# Tuning a nanobody against PTS system transporter subunit IIB

Target, PTS system transporter subunit IIB: MNKKIVAVCESERSLNSLKMAANDLGFDLVYEIQENDNIKNELSIYDIEDASIVLFVTSDSIESIEKIDRFIDREFYEVDPKYIIEDAKSIVSEILIDLN

Starting nanobody, numbered sequentially rather than by an antibody scheme: QVQLQESGGGLVQPGGSLRLSCAASGFTFSDYGMSWVRQAPGEGREWVSSIFSIGSKTYYADSVKGRFTIARDNVKNTLYLLMDSLKSDDTAVYYCARSVIFRRSTNSPYWGQGTQVTVSS

Here is the predicted structure of the unmutated complex.
């Protein structure tokens, strides 16, 4: 059974790094992008509730995330985009180990 | 059962050094990434550093980069934090965790009891 990661990204660059990791590792990725207080590809409540984990890939604290209340009962990781851009595959591999 | 025990904290002057240890038992230590986090009085927990299970890749919070070194000994099942050039802002209780944490994570049920580091002149 594939793990499903739901991600909130602040840029296409970090999102593209996660997409490559999803292809390489075989996990399901559902995502939205938040830029300048706007949400692109907004996650549904079903996506959030179905996820194995929520991943915030943001430079700022999650307290500044638009509509953060959608995630109030979810477990999450918060990772600076620079680490995801550098090596999303290694980071997500370690997160998936934690979920076992 | 998973157990984590931190040690090595103490009182140190600014510019001083300490080495923290975290003894781990009850799980296959080498299979898991590990982290240090800290909590100053009246503050939330702040991620300090992580070390991966595979390849021993390391990451540091900007506030400690260049001053702190995370290391692990998979034979002794022990995680270390080597702290140099300590500042008063480093005063906190330091915890080890069985999880890779980069800023924050709620998916880390296993924490040690903490060791106090106080940096004071």
């Amino acid at each position: 059974m594939n793990k499903k990661i739901v991600a909130v990204c602040e840029s296409e660059r970090s999102l593209n790094s996660l997409k490559m990791a999803a292809n390489d590792l075989g996990f399901d990725l559902v995502y939205e992008i938040q830029e300048n207080d706007n949400i692109k590809n907004e996650l549904s409540i079903y996506d959030i509730e179905d996820a194995s984990i929520v991943l915030f890939v943001t430079s700022d604290s999650i307290e500044s995330i638009e509509k953060i209340d959608r995630f109030i009962d979810r477990e999450f990781y918060e990772v600076d985009p620079k680490y995801i851009i550098e090596d999303a595959k290694s980071i997500v591999s370690e997160i998936l180990i934690d979920l076992n | 059962q998973v157990q984590l025990q931190e040690s090595g904290g103490g009182l140190v002057q600014p510019g001083g050094s300490l080495r923290l240890s975290c003894a781990a038992s009850g799980f296959t230590f080498s299979d898991y990434g590990m982290s240090w986090v800290r909590q100053a009085p009246g503050e939330g927990r702040e991620w300090v550093s992580s070390i991966f299970s595979i390849g021993s890749k390391t990451y540091y919070a900007d506030s400690v980069k260049g001053r702190f070194t995370i290391a692990r000994d998979n034979v002794k099942n022990t995680l270390y934090l080597l702290m140099d050039s300590l500042k008063s802002d480093d005063t906190a209780v330091y915890y080890c965790a069985r999880s890779v944490i980069f800023r924050r994570s709620t998916n880390s049920p296993y924490w040690g009891q903490g060791t106090q580091v106080t940096v004071s002149s």

All structures and effects of sequence changes here are computed predictions, not measurements.

Mutant 1. What happens when the nanobody takes Ile54Arg in CDR2 together with Phe102Tyr in CDR3? Result: it becomes a much poorer predicted binder, and the starting design remains the incumbent, the best so far. Ile54 only grazes target Glu94, whereas Phe102 rests against target Val79 and Ile91. The mutant cannot be placed reliably on the target. A hydroxyl may be unwelcome in that nonpolar patch, but the two changes cannot be judged separately.

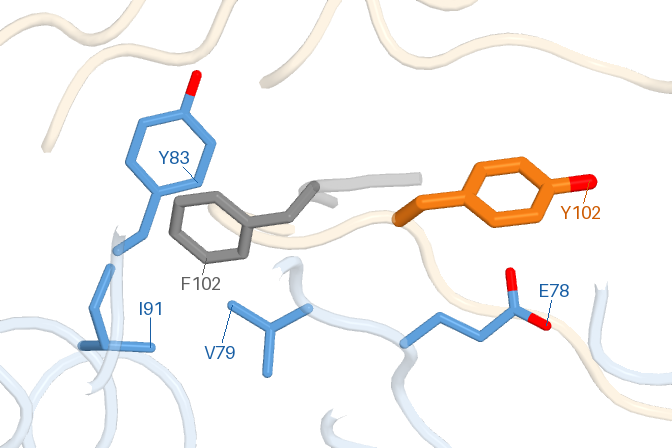
Phe102Tyr, with the old side chain in gray, the new one in orange, and target Glu78, Val79, Tyr83 and Ile91 in blue. Dashes in these pictures mark polar contacts in a single prediction; a bond that most other predictions lack is treated as absent in the text.

Mutant 2. How does Phe52Tyr in CDR2 fare? Result: this is a poorer predicted binder, and the incumbent stays. Phe52 lies against Ser90, Ile91 and Glu94 on a target helix. With tyrosine there is no trustworthy model of the complex, so we can only infer that the site lacks room or a partner for the added hydroxyl.

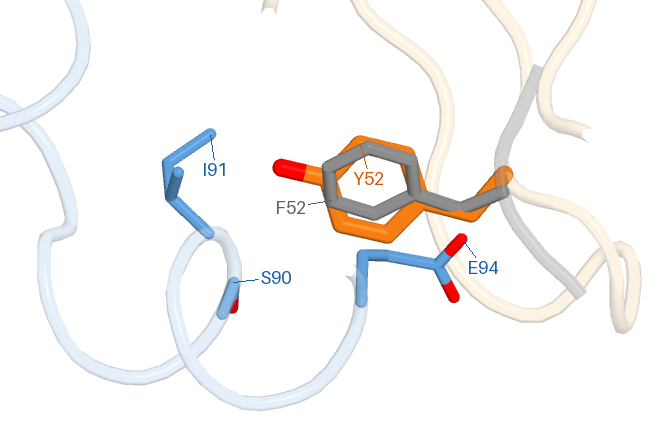
Phe52Tyr beside target Ser90, Ile91 and Glu94.

Mutant 3. What does removing a CDR3 side chain with Ser99Gly do? Result: it gives a better predicted binder, which becomes the incumbent. Ser99 hydrogen-bonds to target Asp98, which glycine hardly reaches. Elsewhere, binder Tyr59 now meets target Ile91, binder Arg104 meets target Phe76, and binder Thr106 hydrogen-bonds to target Glu75, while binder Tyr32 leaves target Ile97. Glycine's backbone freedom may let the loop settle in a way that outweighs the lost bond.

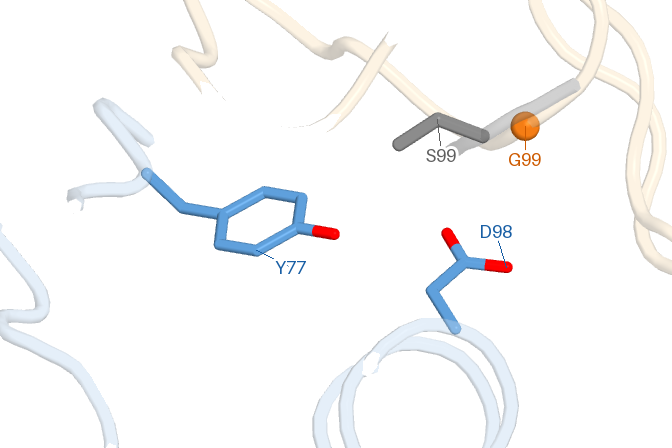
Ser99Gly with target Tyr77 and Asp98.

Mutant 4. What comes of pairing Ser53Pro and Gly55Arg in CDR2? Result: the pair makes a far poorer predicted binder and is dropped. Ser53 hydrogen-bonds to target Glu94 through both backbone and side chain, and the mutant has no dependable placement. Proline has neither a backbone NH nor a hydroxyl, which makes it a plausible cause, though it is not tested alone.

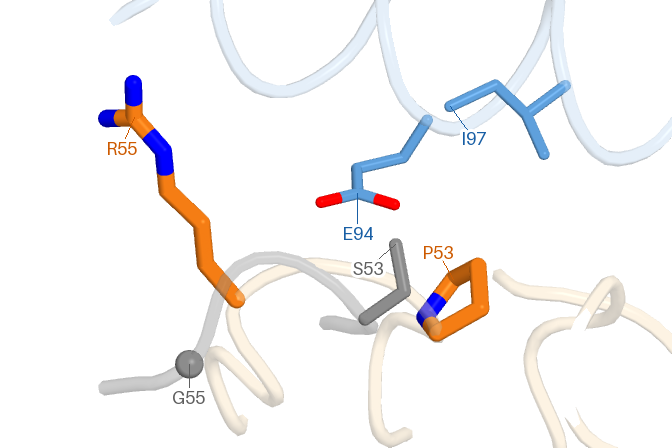
Ser53Pro and Gly55Arg with target Glu94 and Ile97.

Mutant 5. What if Arg104Phe trades a CDR3 charge for a ring? Result: the mutant is about as good a predicted binder as the incumbent, which keeps its place. Arg104 forms salt bridges with target Glu63 and Glu78, hydrogen-bonds to Ser61, and lies against Ile62, Phe76 and Glu78. Phenylalanine retains only the packing with Phe76 and Glu78 and a backbone-to-backbone hydrogen bond with Glu78. The salt bridges therefore seem dispensable when a ring fills the space.

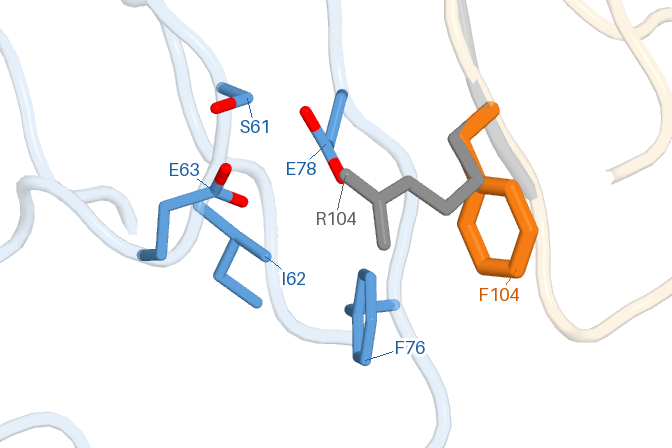
Arg104Phe among target Ser61, Ile62, Glu63, Phe76 and Glu78.

Mutant 6. How does the design respond to Tyr32Arg in CDR1? Result: a better predicted binder emerges and takes over as incumbent. Tyr32 by now only brushes target Glu94, whereas arginine hydrogen-bonds to the backbone of target Ile97 and Asn100. These lie at the end of a helix, where exposed carbonyl oxygens probably suit a long, positively charged donor.

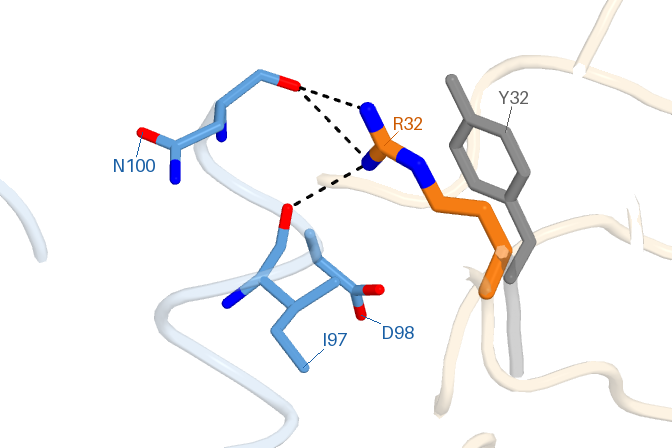
Tyr32Arg with target Ile97, Asp98 and Asn100.

Mutant 7. What follows from reversing a CDR3 charge with Arg104Asp? Result: the mutant is a poorer predicted binder and is set aside. Aspartate keeps the backbone bond and packing with target Glu78 but loses arginine's other contacts and brings a negative charge close to that glutamate. Binder Ser105 gains a hydrogen bond to the backbone of target Phe76, while binder Thr106 stops packing against target Glu75. Since neutral phenylalanine is tolerated, repulsion and reduced packing are the likely costs.

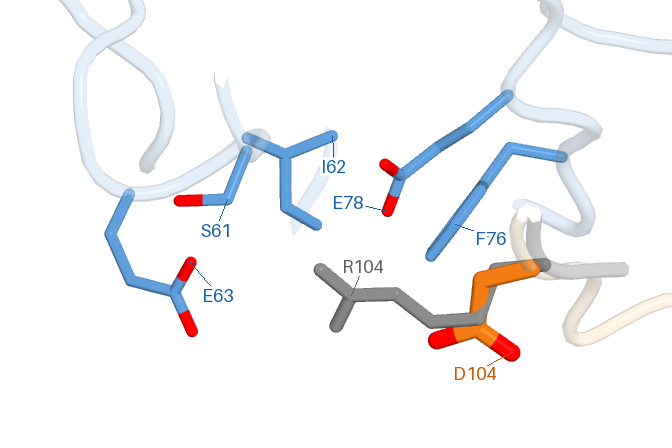
Arg104Asp among target Ser61, Ile62, Glu63, Phe76 and Glu78.

Mutant 8. What about replacing both CDR3 arginines, with Arg103His and Arg104Tyr? Result: this is a much poorer predicted binder, so both arginines stay. Arg103 hydrogen-bonds to target Thr58 and Asp60 and holds target Glu78 by a salt bridge, packing and backbone pairing. His103 instead leans on target Tyr77, and Tyr104 finds no lasting contact. Binder Val100, Ser105 and Thr106 also lose contacts, suggesting that the changes together unseat much of the loop.

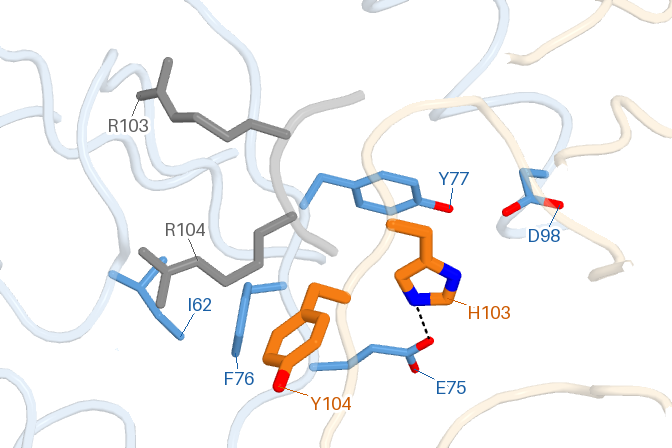
Arg103His and Arg104Tyr, with the old binder laid onto the new pose, near target Ile62, Glu75, Phe76, Tyr77 and Asp98.

Mutant 9. Where does Arg32Phe, which returns a ring to CDR1, leave the design? Result: it is a poorer predicted binder, and Arg32 is retained. The hydrogen bonds to the backbone of target Ile97 and Asn100 give way to glancing contact with Glu94 and Asp98. As with tyrosine, a ring seems unable to replace arginine's bonds at the helix end.

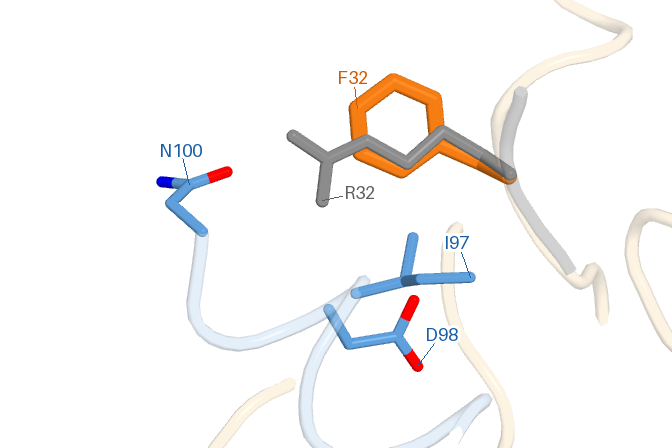
Arg32Phe with target Ile97, Asp98 and Asn100.

Mutant 10. What is the effect of Asp31Met, next door in CDR1? Result: the change yields a poorer predicted binder and is not kept. Both residues merely skim target Ile97. Farther away, binder Arg104 loses its salt bridges to target Glu63 and Glu78, and binder Thr106 its packing with target Glu75. The local contacts do not explain why.

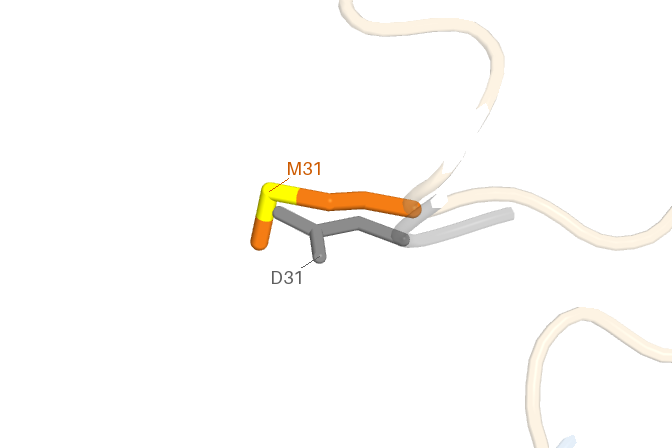
Asp31Met, with no target residue close enough to be drawn.

Mutant 11. How does Phe52Tyr fare now that Gly99 and Arg32 are present? Result: it makes a far poorer predicted binder than the incumbent, which stands. Phe52 still sits against target Ser90, Ile91 and Glu94, and tyrosine again leaves the complex uncertain. A setback in both backgrounds strengthens the inference that this spot disfavors the hydroxyl.

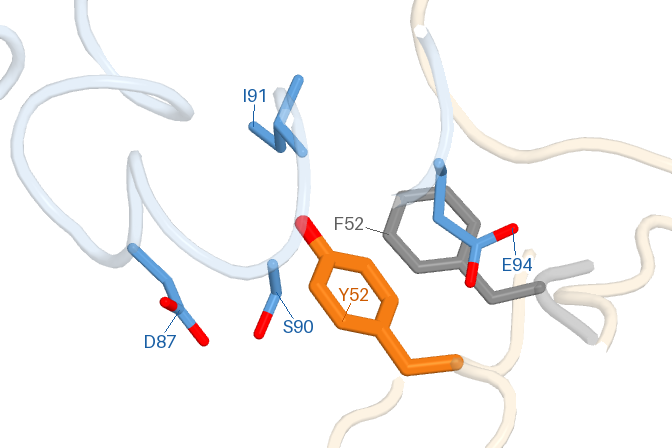
Phe52Tyr with target Asp87, Ser90, Ile91 and Glu94.

Mutant 12. What does Arg103Asn do on its own in CDR3? Result: a poorer predicted binder comes out, and the incumbent is unchanged. Asparagine touches and hydrogen-bonds to target Glu78, but gives up the salt bridge, the backbone pairing and the bonds to target Thr58 and Asp60. Binder Arg104 also loses contacts with target Ile62 and Glu78. Arginine's reach and charge appear to anchor this stretch.

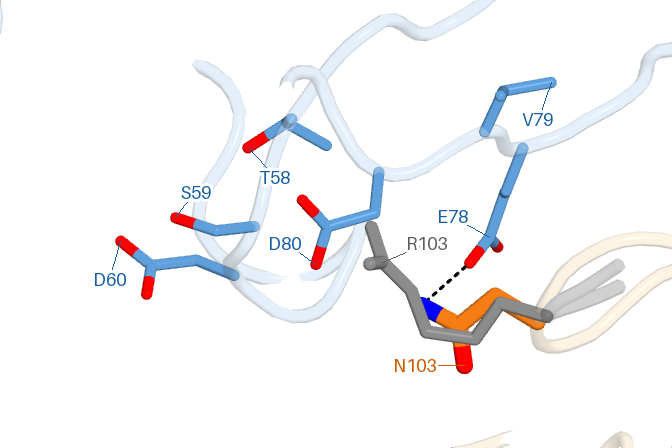
Arg103Asn with target Thr58, Ser59, Asp60, Glu78, Val79 and Asp80.

Mutant 13. What happens when Arg32His in CDR1 accompanies Phe52Asn in CDR2? Result: the combination is a much poorer predicted binder and is discarded. In the incumbent, Arg32 bonds to the backbone of target Ile97 and Asn100, and Phe52 covers target Ser90, Ile91 and Glu94. The mutant's position is too uncertain to read contacts from. Histidine's shorter reach, asparagine's lack of a ring, or both could be responsible.

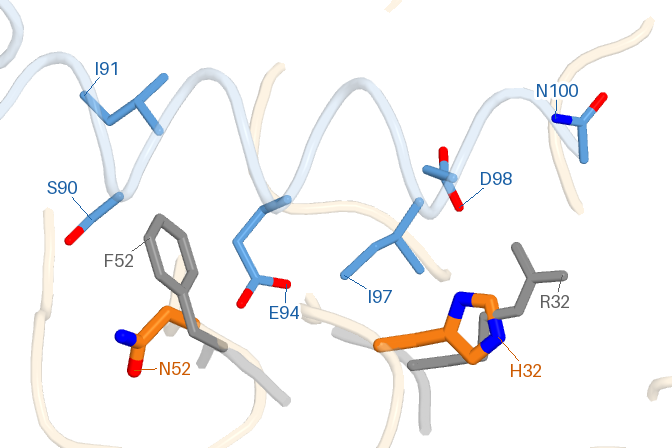
Arg32His and Phe52Asn with target Ser90, Ile91, Glu94, Ile97, Asp98 and Asn100.

Mutant 14. How does Tyr59Ile in CDR2 compare with the incumbent? Result: it is a far poorer predicted binder, so tyrosine stays. Tyr59 spans target Tyr83 and Ile91, whereas isoleucine reaches only Tyr83. Hydrogen bonds from binder Gly33 to target Glu94 and from binder Arg103 to target Thr58 also go, as does binder Thr106's packing with target Glu75. Being hydrophobic is apparently not enough here.

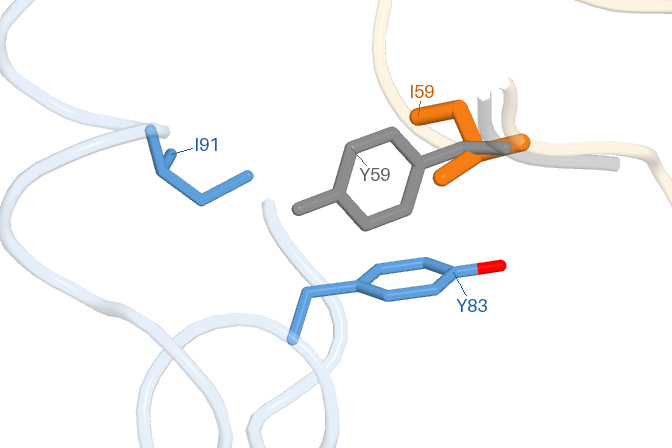
Tyr59Ile beside target Tyr83 and Ile91.

Mutant 15. And what of the small, polar Tyr59Thr? Result: this too is a poorer predicted binder, and the incumbent holds. Threonine keeps target Tyr83 but misses Ile91, and the binder's framework Trp47 loses its own contact with Tyr83. Both replacements suggest that the ring's span matters, though the contacts at position 59 do not explain why isoleucine costs more.

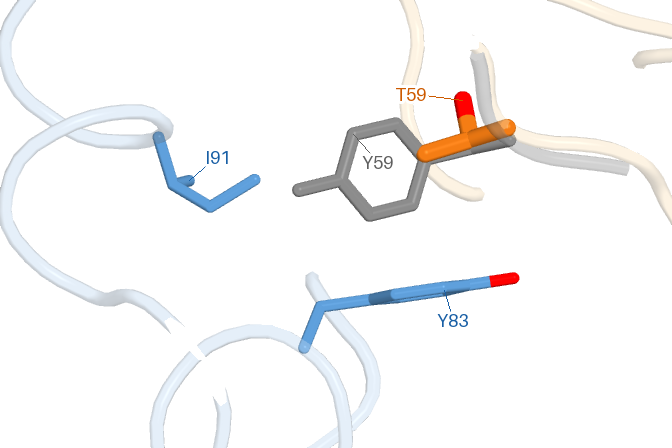
Tyr59Thr beside target Tyr83 and Ile91.

Mutant 16. What do Gly33Ala in CDR1 and Gly55Arg in CDR2 do together? Result: they produce a much better predicted binder, the new incumbent. Ala33 keeps glycine's backbone hydrogen bond to target Glu94 and adds packing against it. Position 55 has no persistent target contact before or after. Binder Ile54 gains packing with target Ser93 and a backbone bond to Glu94, and binder Val100 meets target Tyr77. The methyl may tighten the fit, and arginine may complement the acidic surface from a distance, but neither change can be credited alone.

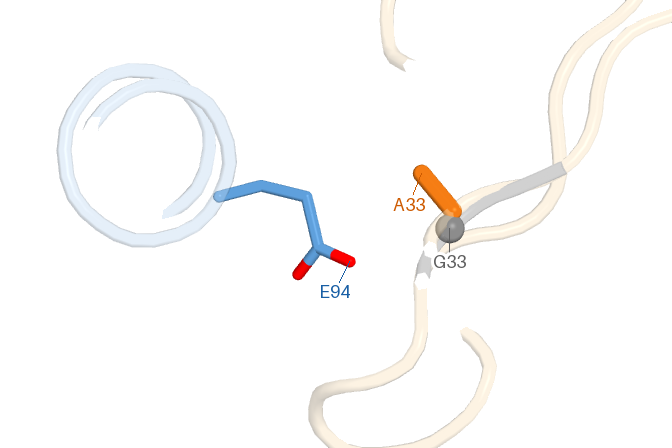
Gly33Ala beside target Glu94.

The best design overall carries Tyr32Arg, Gly33Ala, Gly55Arg and Ser99Gly. It is a far better predicted binder than the start, with a confidently modelled interface.

Final nanobody: QVQLQESGGGLVQPGGSLRLSCAASGFTFSDRAMSWVRQAPGEGREWVSSIFSIRSKTYYADSVKGRFTIARDNVKNTLYLLMDSLKSDDTAVYYCARGVIFRRSTNSPYWGQGTQVTVSS

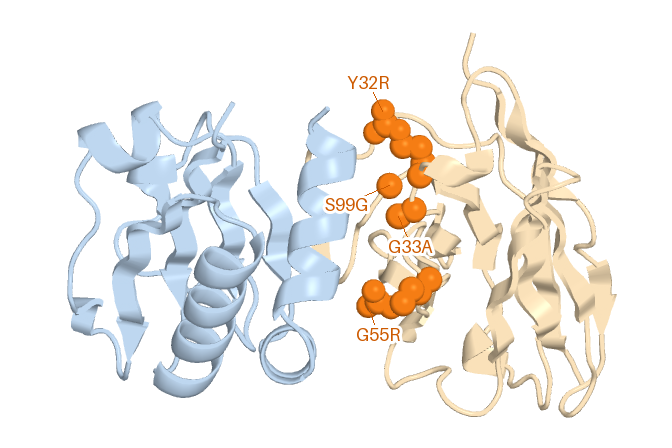
The final complex, with the target pale blue, the binder pale orange, and side chains that differ from the start as orange spheres.

What, then, does this target want? Along its last helix, the predictions favor phenylalanine at binder position 52, tyrosine at 59 bridging target Tyr83 and Ile91, and arginine at 32 donating hydrogen bonds to the helix end. Target Glu94 is held by binder Ala33, Ser53 and Ile54, with Ala33 favored jointly with Arg55. In CDR3, they favor glycine at 99, arginine at 103 reaching the acidic surface around target Glu78, and a large side chain, arginine or phenylalanine, at 104. Binder Val100, Phe102 and Thr106 add packing or backbone bonds, though none is tested alone.

The predictions disfavor tyrosine at binder position 52, short branched residues at 59, aromatic rings at 32, methionine at 31, asparagine at 103 and aspartate at 104. Proline at 53 and tyrosine at 102 also deserve caution, although the evidence against them comes only from paired changes.